Interface substitutions in a minibinder against a gammaproteobacterial helicase

The starting design was a 73-residue minibinder whose three helices and a connecting loop lay against a largely helical face of its target, a helicase from Gammaproteobacteria (the sequence may represent a single domain). All structures and all effects on binding described here were computed, not measured.

Target sequence: MKFKLLLWALGFMMKRASRKNPTFQKTLEGQDLTFQLSSKDGVARHYIVKGKQVYPVAGTTTEPTFELSFSSATKGFEILTAKNTQEAFMRGVQEQNIVATGDLSKVMWFQTMTRAMKG

Starting binder sequence: MKKKLKELKFYLTFMKIYEILYEAFEEYIEENGIDEDDEELFADEIGFKILERAIKKYGANDFDELFDAAEAA

The predicted pose of the binder on its target:
């Protein structure tokens, strides 16, 4: 439940950032993609990015541009709520707690976007 | 140094928002007898009602005001 609610809340944080955060707004320029955040134990949400806006959607989509799959909801929650997100993400990938699929060039965009949301 | 302070402030704000939403979620499912394993729980209609409860409970008019209040506290 914690991770499912976190992914839901993250949608509102991104939508607010698209309205109020110029650095975040710049990361959305020219982007037309859908990304999915999921865990092996069955939690999922996807996010449609287009027109410099973010549209969160409950559940899975069949063909996201890329997906970040966490080894468990517990690990997904820990990584996404870490104070140093960049370090937690890198460690998560190295330890195979995050598996990225799809267009991996957009995973770097995701890191830039999430960093921009924090500042 | 300023960048780390901004990131800490965002982290604390986000965790406050999360706690507020979690509390509203718990109250909503208890009042309505909803199974917390329901796949539609955070779909459009139900998710909006939970968000609306959280916003109104804290005296805000929308999510942006709720965020601003959490950031200022």
């Amino acid at each position: 439940m914690k991770f499912k609610l976190l992914l839901w809340a993250l949608g509102f944080m991104m939508k607010r950032a698209s309205r109020k955060n110029p650095t975040f707004q710049k990361t959305l320029e020219g982007q037309d993609l859908t990304f999915q955040l999921s865990s092996k134990d069955g939690v999922a949400r996807h996010y449609i990015v287009k027109g410099k806006q973010v549209y969160p959607v409950a559940g899975t989509t069949t063909e996201p541009t890329f997906e970040l799959s966490f080894s468990s909801a517990t690990k997904g929650f820990e990584i996404l709520t870490a104070k140093n997100t960049q370090e937690a993400f890198m460690r998560g990938v190295q330890e195979q707690n995050i598996v990225a699929t799809g267009d991996l060039s957009k995973v770097m965009w995701f890191q830039t976007m999430t960093r921009a949301m924090k500042g | 140094m300023k960048k780390k302070l901004k990131e800490l402030k965002f982290y604390l704000t986000f965790m406050k928002i999360y706690e507020i939403l979690y509390e509203a979620f718990e109250e909503y499912i208890e009042e309505n007898g909803i199974d917390e394993d329901d796949e539609e729980l955070f779909a459009d209609e139900i998710g909006f009602k939970i968000l609306e409860r959280a916003i109104k409970k804290y005296g805000a008019n929308d999510f942006d005001e709720l965020f601003d209040a959490a950031e200022a506290a």

The interface centred on the target's N-terminal helix. From binder helix 1, F10, F14, Y18 and L21 covered a nonpolar strip that included target L5, L6, W8, A9 and M13. Binder F42, in the loop, and I50 and L51, in helix 2, gathered around target W8. In binder helix 3, F63 and F67 rested against target M13 and R16, while D64 and D68 formed salt bridges with target R19 and R16, respectively. Each mutant was built on and compared with the best design so far, termed the template.

Applying L51V/F67I to the starting design lowered predicted binding. The shorter valine in helix 2 still reached target W8 but no longer F12. Isoleucine at binder position 67 kept the contacts with target M13 and R16, although the neighbouring binder F63 lost both. Smaller side chains probably covered this surface less completely, but the two effects could not be separated.

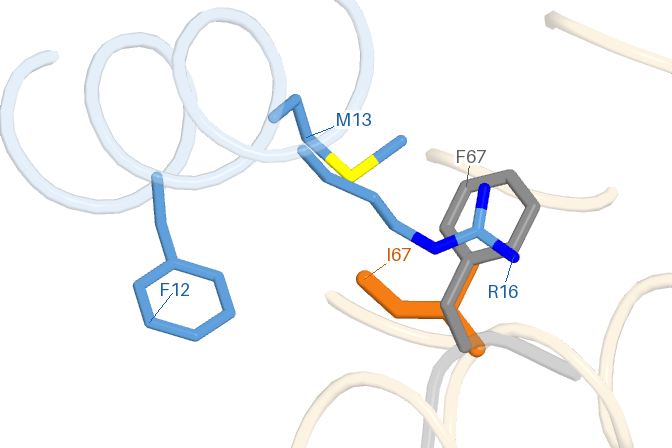
Binder substitution F67I near target F12, M13 and R16, with the old side chain in gray, the new one in orange and target residues in blue. Dashes in these pictures mark polar contacts in a single prediction; the discussion ignores those that don't recur across predictions.

When F63G was introduced into the template, computed binding declined. The phenylalanine in helix 3 had spanned target F12, M13 and R16, whereas glycine made no lasting contact. Because the substitution was made alone, the decline could be assigned to this position, presumably through lost nonpolar packing and perhaps glycine's poor helix propensity.

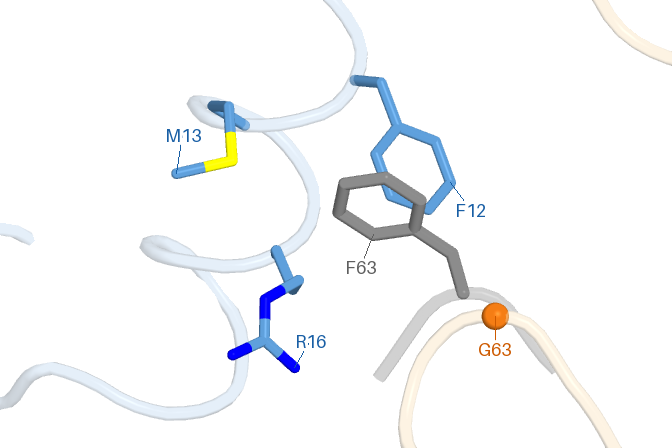
Binder substitution F63G beside target F12, M13 and R16.

F14D/I50V appeared unfavorable to binding in the model. Binder F14 had lain against target L6 and M13, but aspartate only grazed target K118, and valine at position 50 lost hold of target W8. The binder also shifted on the target, and its F10 lost contact with target M13, M117 and K118. The cost of placing a charge against a nonpolar surface was a plausible cause.

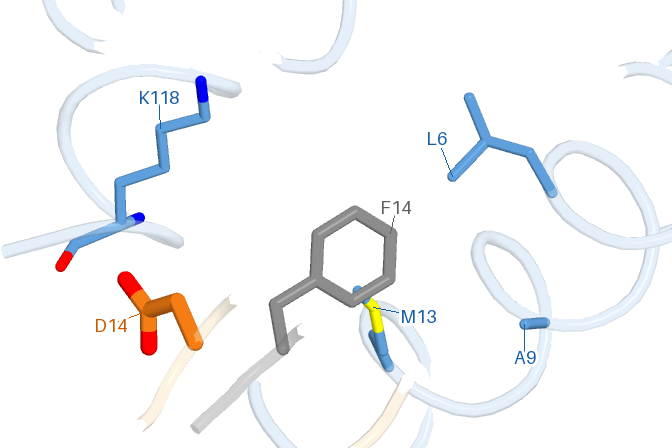
Binder substitution F14D with target L6, A9, M13 and K118.

With Y18F/E39D applied, predicted binding went down. Phenylalanine preserved the ring's contacts with target K2, L5, L6 and F77 but, lacking a hydroxyl, lost the hydrogen bond to the K2 backbone. In the binder loop, D39 turned a marginal contact with target K4 into a salt bridge, which apparently did not compensate.

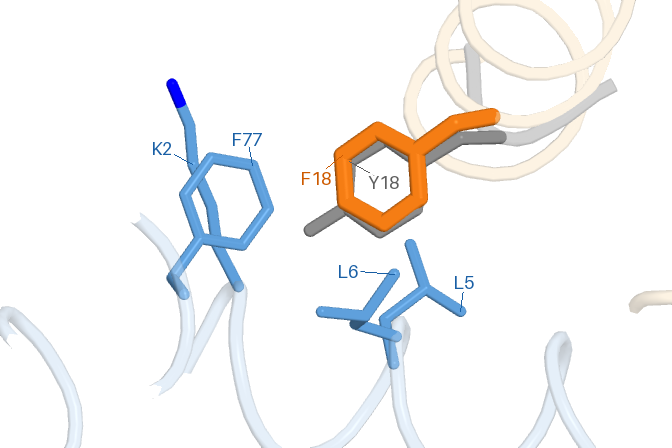
Binder substitution Y18F among target K2, L5, L6 and F77.

When I50F/F63S was introduced, modelled binding declined sharply. Serine retained only a glancing contact with target F12, where binder F63 had covered target F12, M13 and R16. The larger side chain at position 50 gave up target W8 and scarcely reached target L5. The result agreed with a need for bulk at position 63, though either substitution could have contributed.

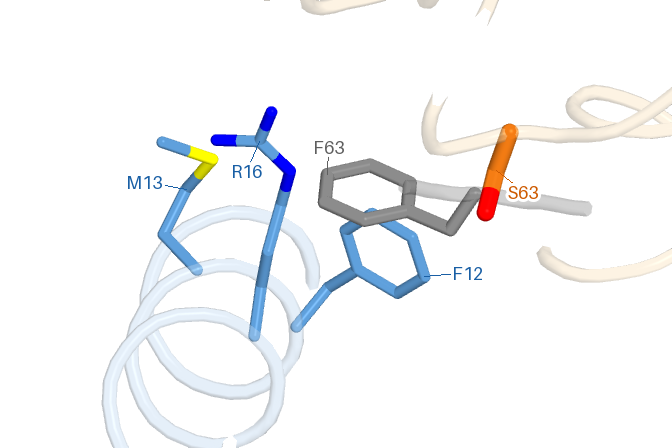
Binder substitution F63S facing target F12, M13 and R16.

F25V/F67Y seemed favorable to predicted binding, and this mutant became the template. Binder F25 had touched target M1 and L5, while valine touched M1 and W8. Tyrosine at position 67 kept the ring against target M13 and R16. Binder F14 additionally reached target A9 and L10, suggesting that helix 1 had settled more closely, but neither substitution could be credited alone.

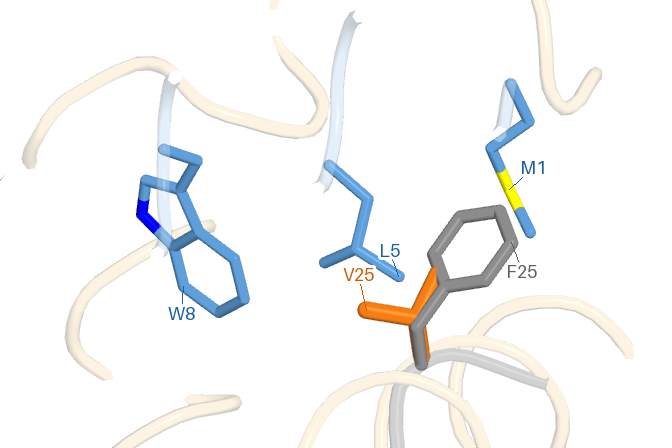
Binder substitution F25V near target M1, L5 and W8.

Applying D64E/Y67W to this new template reduced computed binding. Glutamate maintained the salt bridge to target R19 and lay along R16 and R19 in place of K20, while tryptophan still met target M13 and R16. Binder F14, however, lost its recent contacts with target A9 and L10. The larger helix 3 residues may have altered how helix 1 was seated.

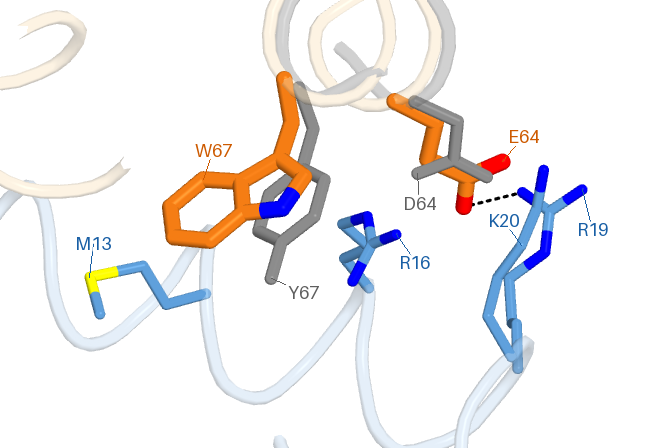
Binder substitutions D64E/Y67W with target M13, R16, R19 and K20.

When E7K/L21M was placed in the template, predicted binding fell steeply. Methionine kept leucine's contacts with target W8 and A9 and added F12, although binder F14 lost target L10 and binder V25 lost target W8. Position 7 remained at the fringe of target K118, now with a like charge. Repulsion or crowding was possible, but the contacts did not explain the size of the fall.

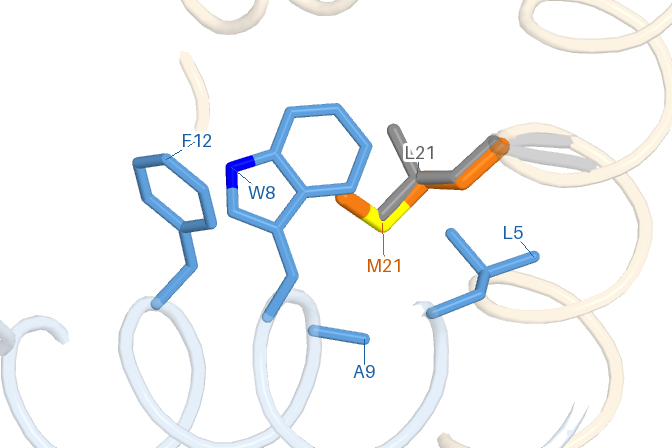
Binder substitution L21M among target L5, W8, A9 and F12.

Y22Q appeared beneficial to modelled binding and was carried forward. The tyrosine in helix 1 had contacted target M1 and L5; glutamine kept only L5, and binder K6 gained a contact with target G119. A polar side chain may have suited this edge of the interface better than a large ring, though the contacts offered no clear reason.

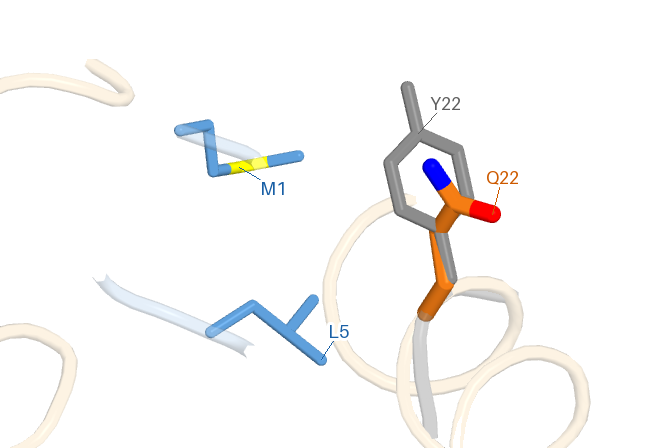
Binder substitution Y22Q beside target M1 and L5.

With Y18H/A43V applied to the updated template, predicted binding dropped markedly. Histidine retained the hydrogen bond to the target K2 backbone and the contacts with target L5, L6 and F77, and loop position 43 still only brushed target A58. These similar contacts left the drop largely unexplained, although a smaller, more polar ring might fill the nonpolar site less well.

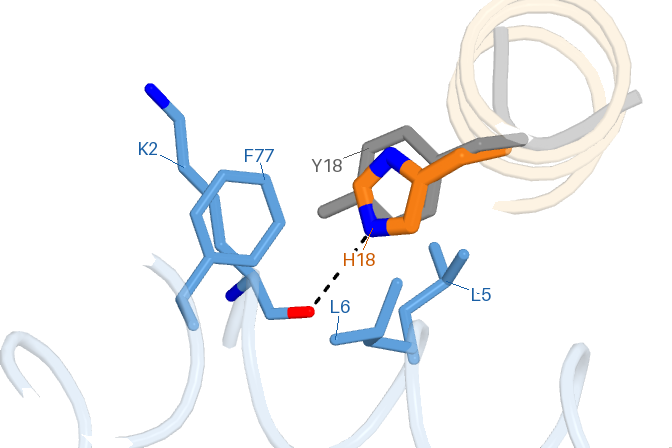
Binder substitution Y18H with target K2, L5, L6 and F77.

When Y18F/D68N was introduced, computed binding weakened. Phenylalanine again stayed against target L5, L6 and F77 without bonding to the K2 backbone, and the neutral asparagine in helix 3 could not sustain the salt bridge to target R16. Each substitution roughly preserved shape while removing a polar interaction, so either loss could have mattered.

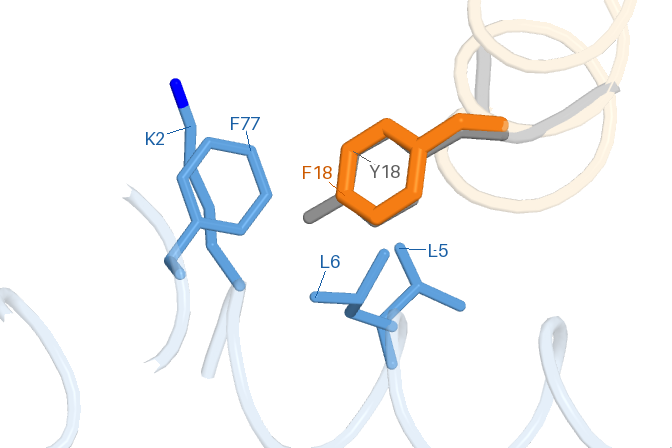
Binder substitution Y18F next to target K2, L5, L6 and F77.

Y18H/A43L seemed detrimental to predicted binding. Histidine once more kept the hydrogen bond to target K2, while leucine at position 43 found no stable partner, and binder V25 and F42 both parted from target M1. Every mutant lacking binder Y18 had fared worse, suggesting that both its large ring and its hydroxyl were useful, although each carried a second substitution.

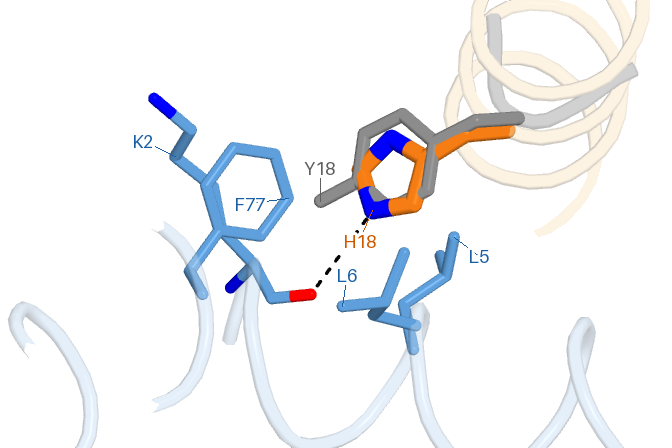
Binder substitution Y18H surrounded by target K2, L5, L6 and F77.

Applying L21E/G47N lowered modelled binding greatly. Glutamate still lay against target W8 and A9, but brought a carboxylate to a site that leucine had kept nonpolar. Asparagine in helix 2 made fuller contact with target W8 than glycine had, while binder V25 and F42 lost theirs. Polar groups thus appeared to have displaced hydrophobic ones around the tryptophan.

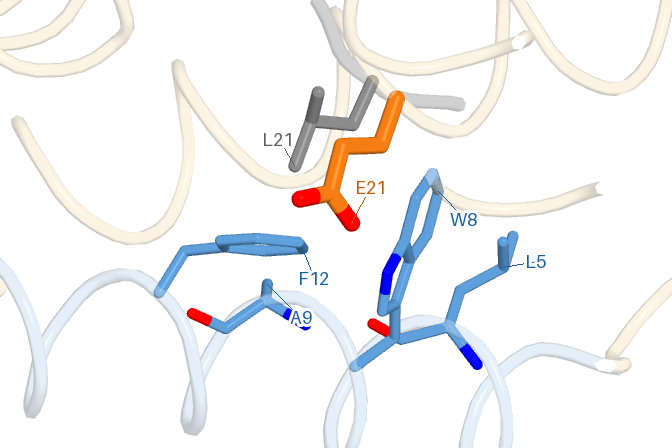
Binder substitution L21E near target L5, W8, A9 and F12.

When Y67K/D68F was introduced, predicted binding declined severely. Lysine lost the tyrosine's contact with target M13 and only skimmed target R16, and phenylalanine at position 68 gave up the R16 salt bridge for no lasting contact. Helix 3 now offered that arginine a positive charge in place of a negative one, which probably compounded the lost packing.

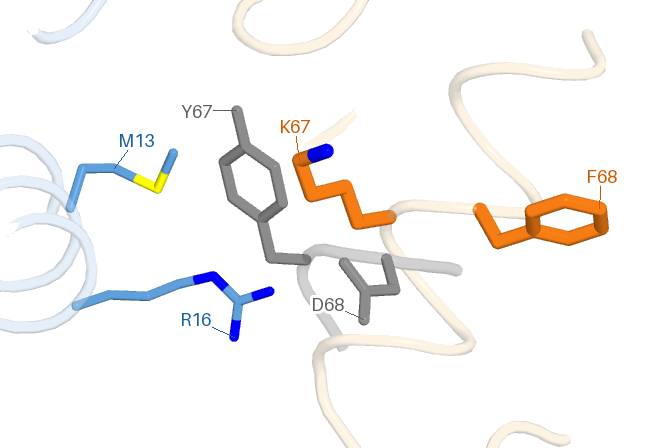
Binder substitutions Y67K/D68F opposite target M13 and R16.

E36V appeared inconsequential for computed binding and was not retained. Glutamate and valine at this loop position each made only passing contact with target M1, and the other contacts were unchanged. The position seemed too peripheral for the loss of charge to matter.

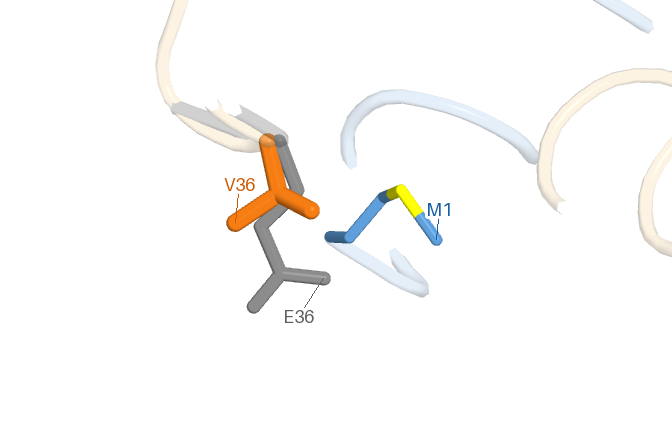
Binder substitution E36V beside target M1.

With F14I/D68H applied, predicted binding went down substantially. Binder F14 had bridged target L6, A9, L10 and M13, whereas isoleucine reached only M13. Histidine at position 68 also forfeited the salt bridge to target R16. The branched side chain seemed too short to replace the ring, though its share of the decline was uncertain.

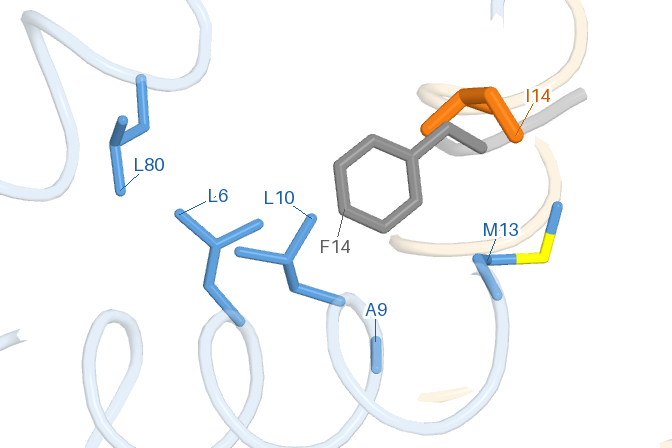
Binder substitution F14I among target L6, A9, L10, M13 and L80.

When F14L/V25F was introduced, modelled binding fell sharply. Leucine, like isoleucine, contacted only target M13. Restoring phenylalanine at position 25 kept target M1 but lost the valine's contacts with target L5 and W8. Hydrophobicity alone therefore seemed insufficient at position 14, although the reversion may also have been costly.

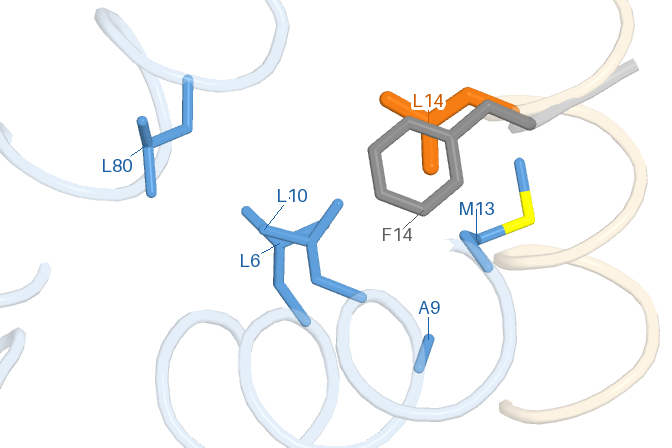
Binder substitution F14L with target L6, A9, L10, M13 and L80.

K4E/Y11H seemed favorable to predicted binding, and both substitutions entered the template. Histidine in helix 1 kept tyrosine's contact with target K83 and added a hydrogen bond to the backbone of target T81. Binder position 4 made no persistent contact before or after, but glutamate may have complemented the target's basic surface from a distance. The two contributions were not separated.

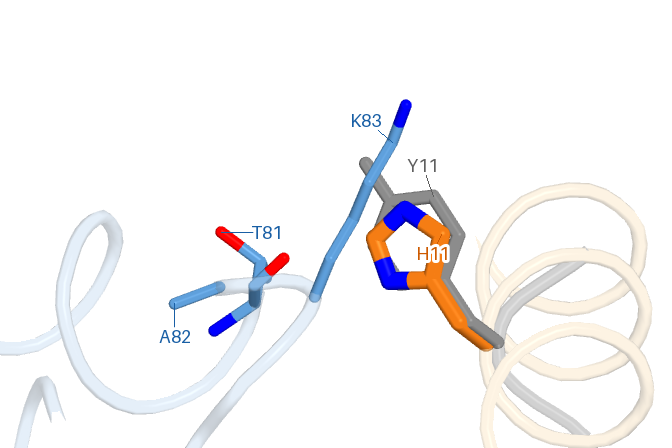
Binder substitution Y11H near target T81, A82 and K83.

Applying K3Y/D64W to that template reduced computed binding considerably. Tyrosine removed the close approach between binder K3 and the like-charged target R115 but made no contact of its own. Tryptophan spread across target K15, R16, R19 and K20 at the expense of the R19 salt bridge. Broader contact apparently did not replace charge pairing on this basic patch.

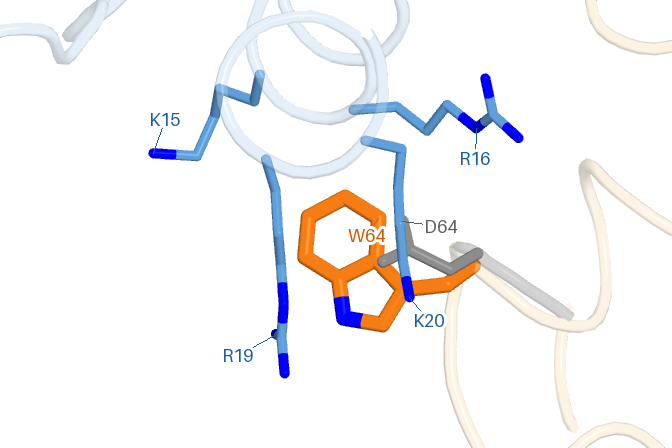
Binder substitution D64W against target K15, R16, R19 and K20.

The best design overall carried K4E/Y11H/Y22Q/F25V/F67Y. It was predicted to bind far better than the starting design, and its interface was modelled with confidence.

Final binder sequence: MKKELKELKFHLTFMKIYEILQEAVEEYIEENGIDEDDEELFADEIGFKILERAIKKYGANDFDELYDAAEAA

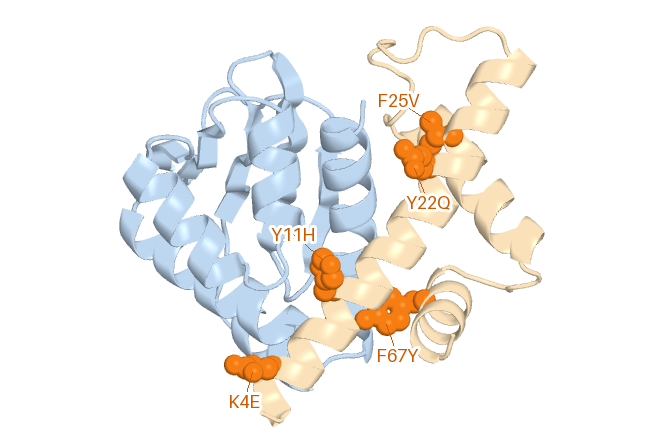
The final complex, with the target in pale blue, the binder in pale orange and side chains that differ from the start as orange spheres.

Taken together, the predictions favored a binder that covered the target's N-terminal helix with well-fitted nonpolar side chains. The main binder positions were F14, across target L6, A9, L10 and M13; F63, over target F12, M13 and R16; and Y18, which combined ring packing with a hydrogen bond to the target K2 backbone. Binder L21, F42 and I50 gave target W8 hydrophobic surroundings, and an aromatic residue, tyrosine in the best design, suited position 67. Around this core, the predictions favored aspartates at binder positions 64 and 68 for target R19 and R16, glutamine at 22, a compact valine at 25 and a hydrogen-bonding histidine at 11.

The predictions disfavored removing the rings at binder positions 14 and 63, replacing Y18, placing acids at 14 or 21, and exchanging the helix 3 salt bridges for bulk. Among these preferences, only those at positions 22 and 63 rested on single substitutions; the rest were inferred from paired substitutions and modelled contacts.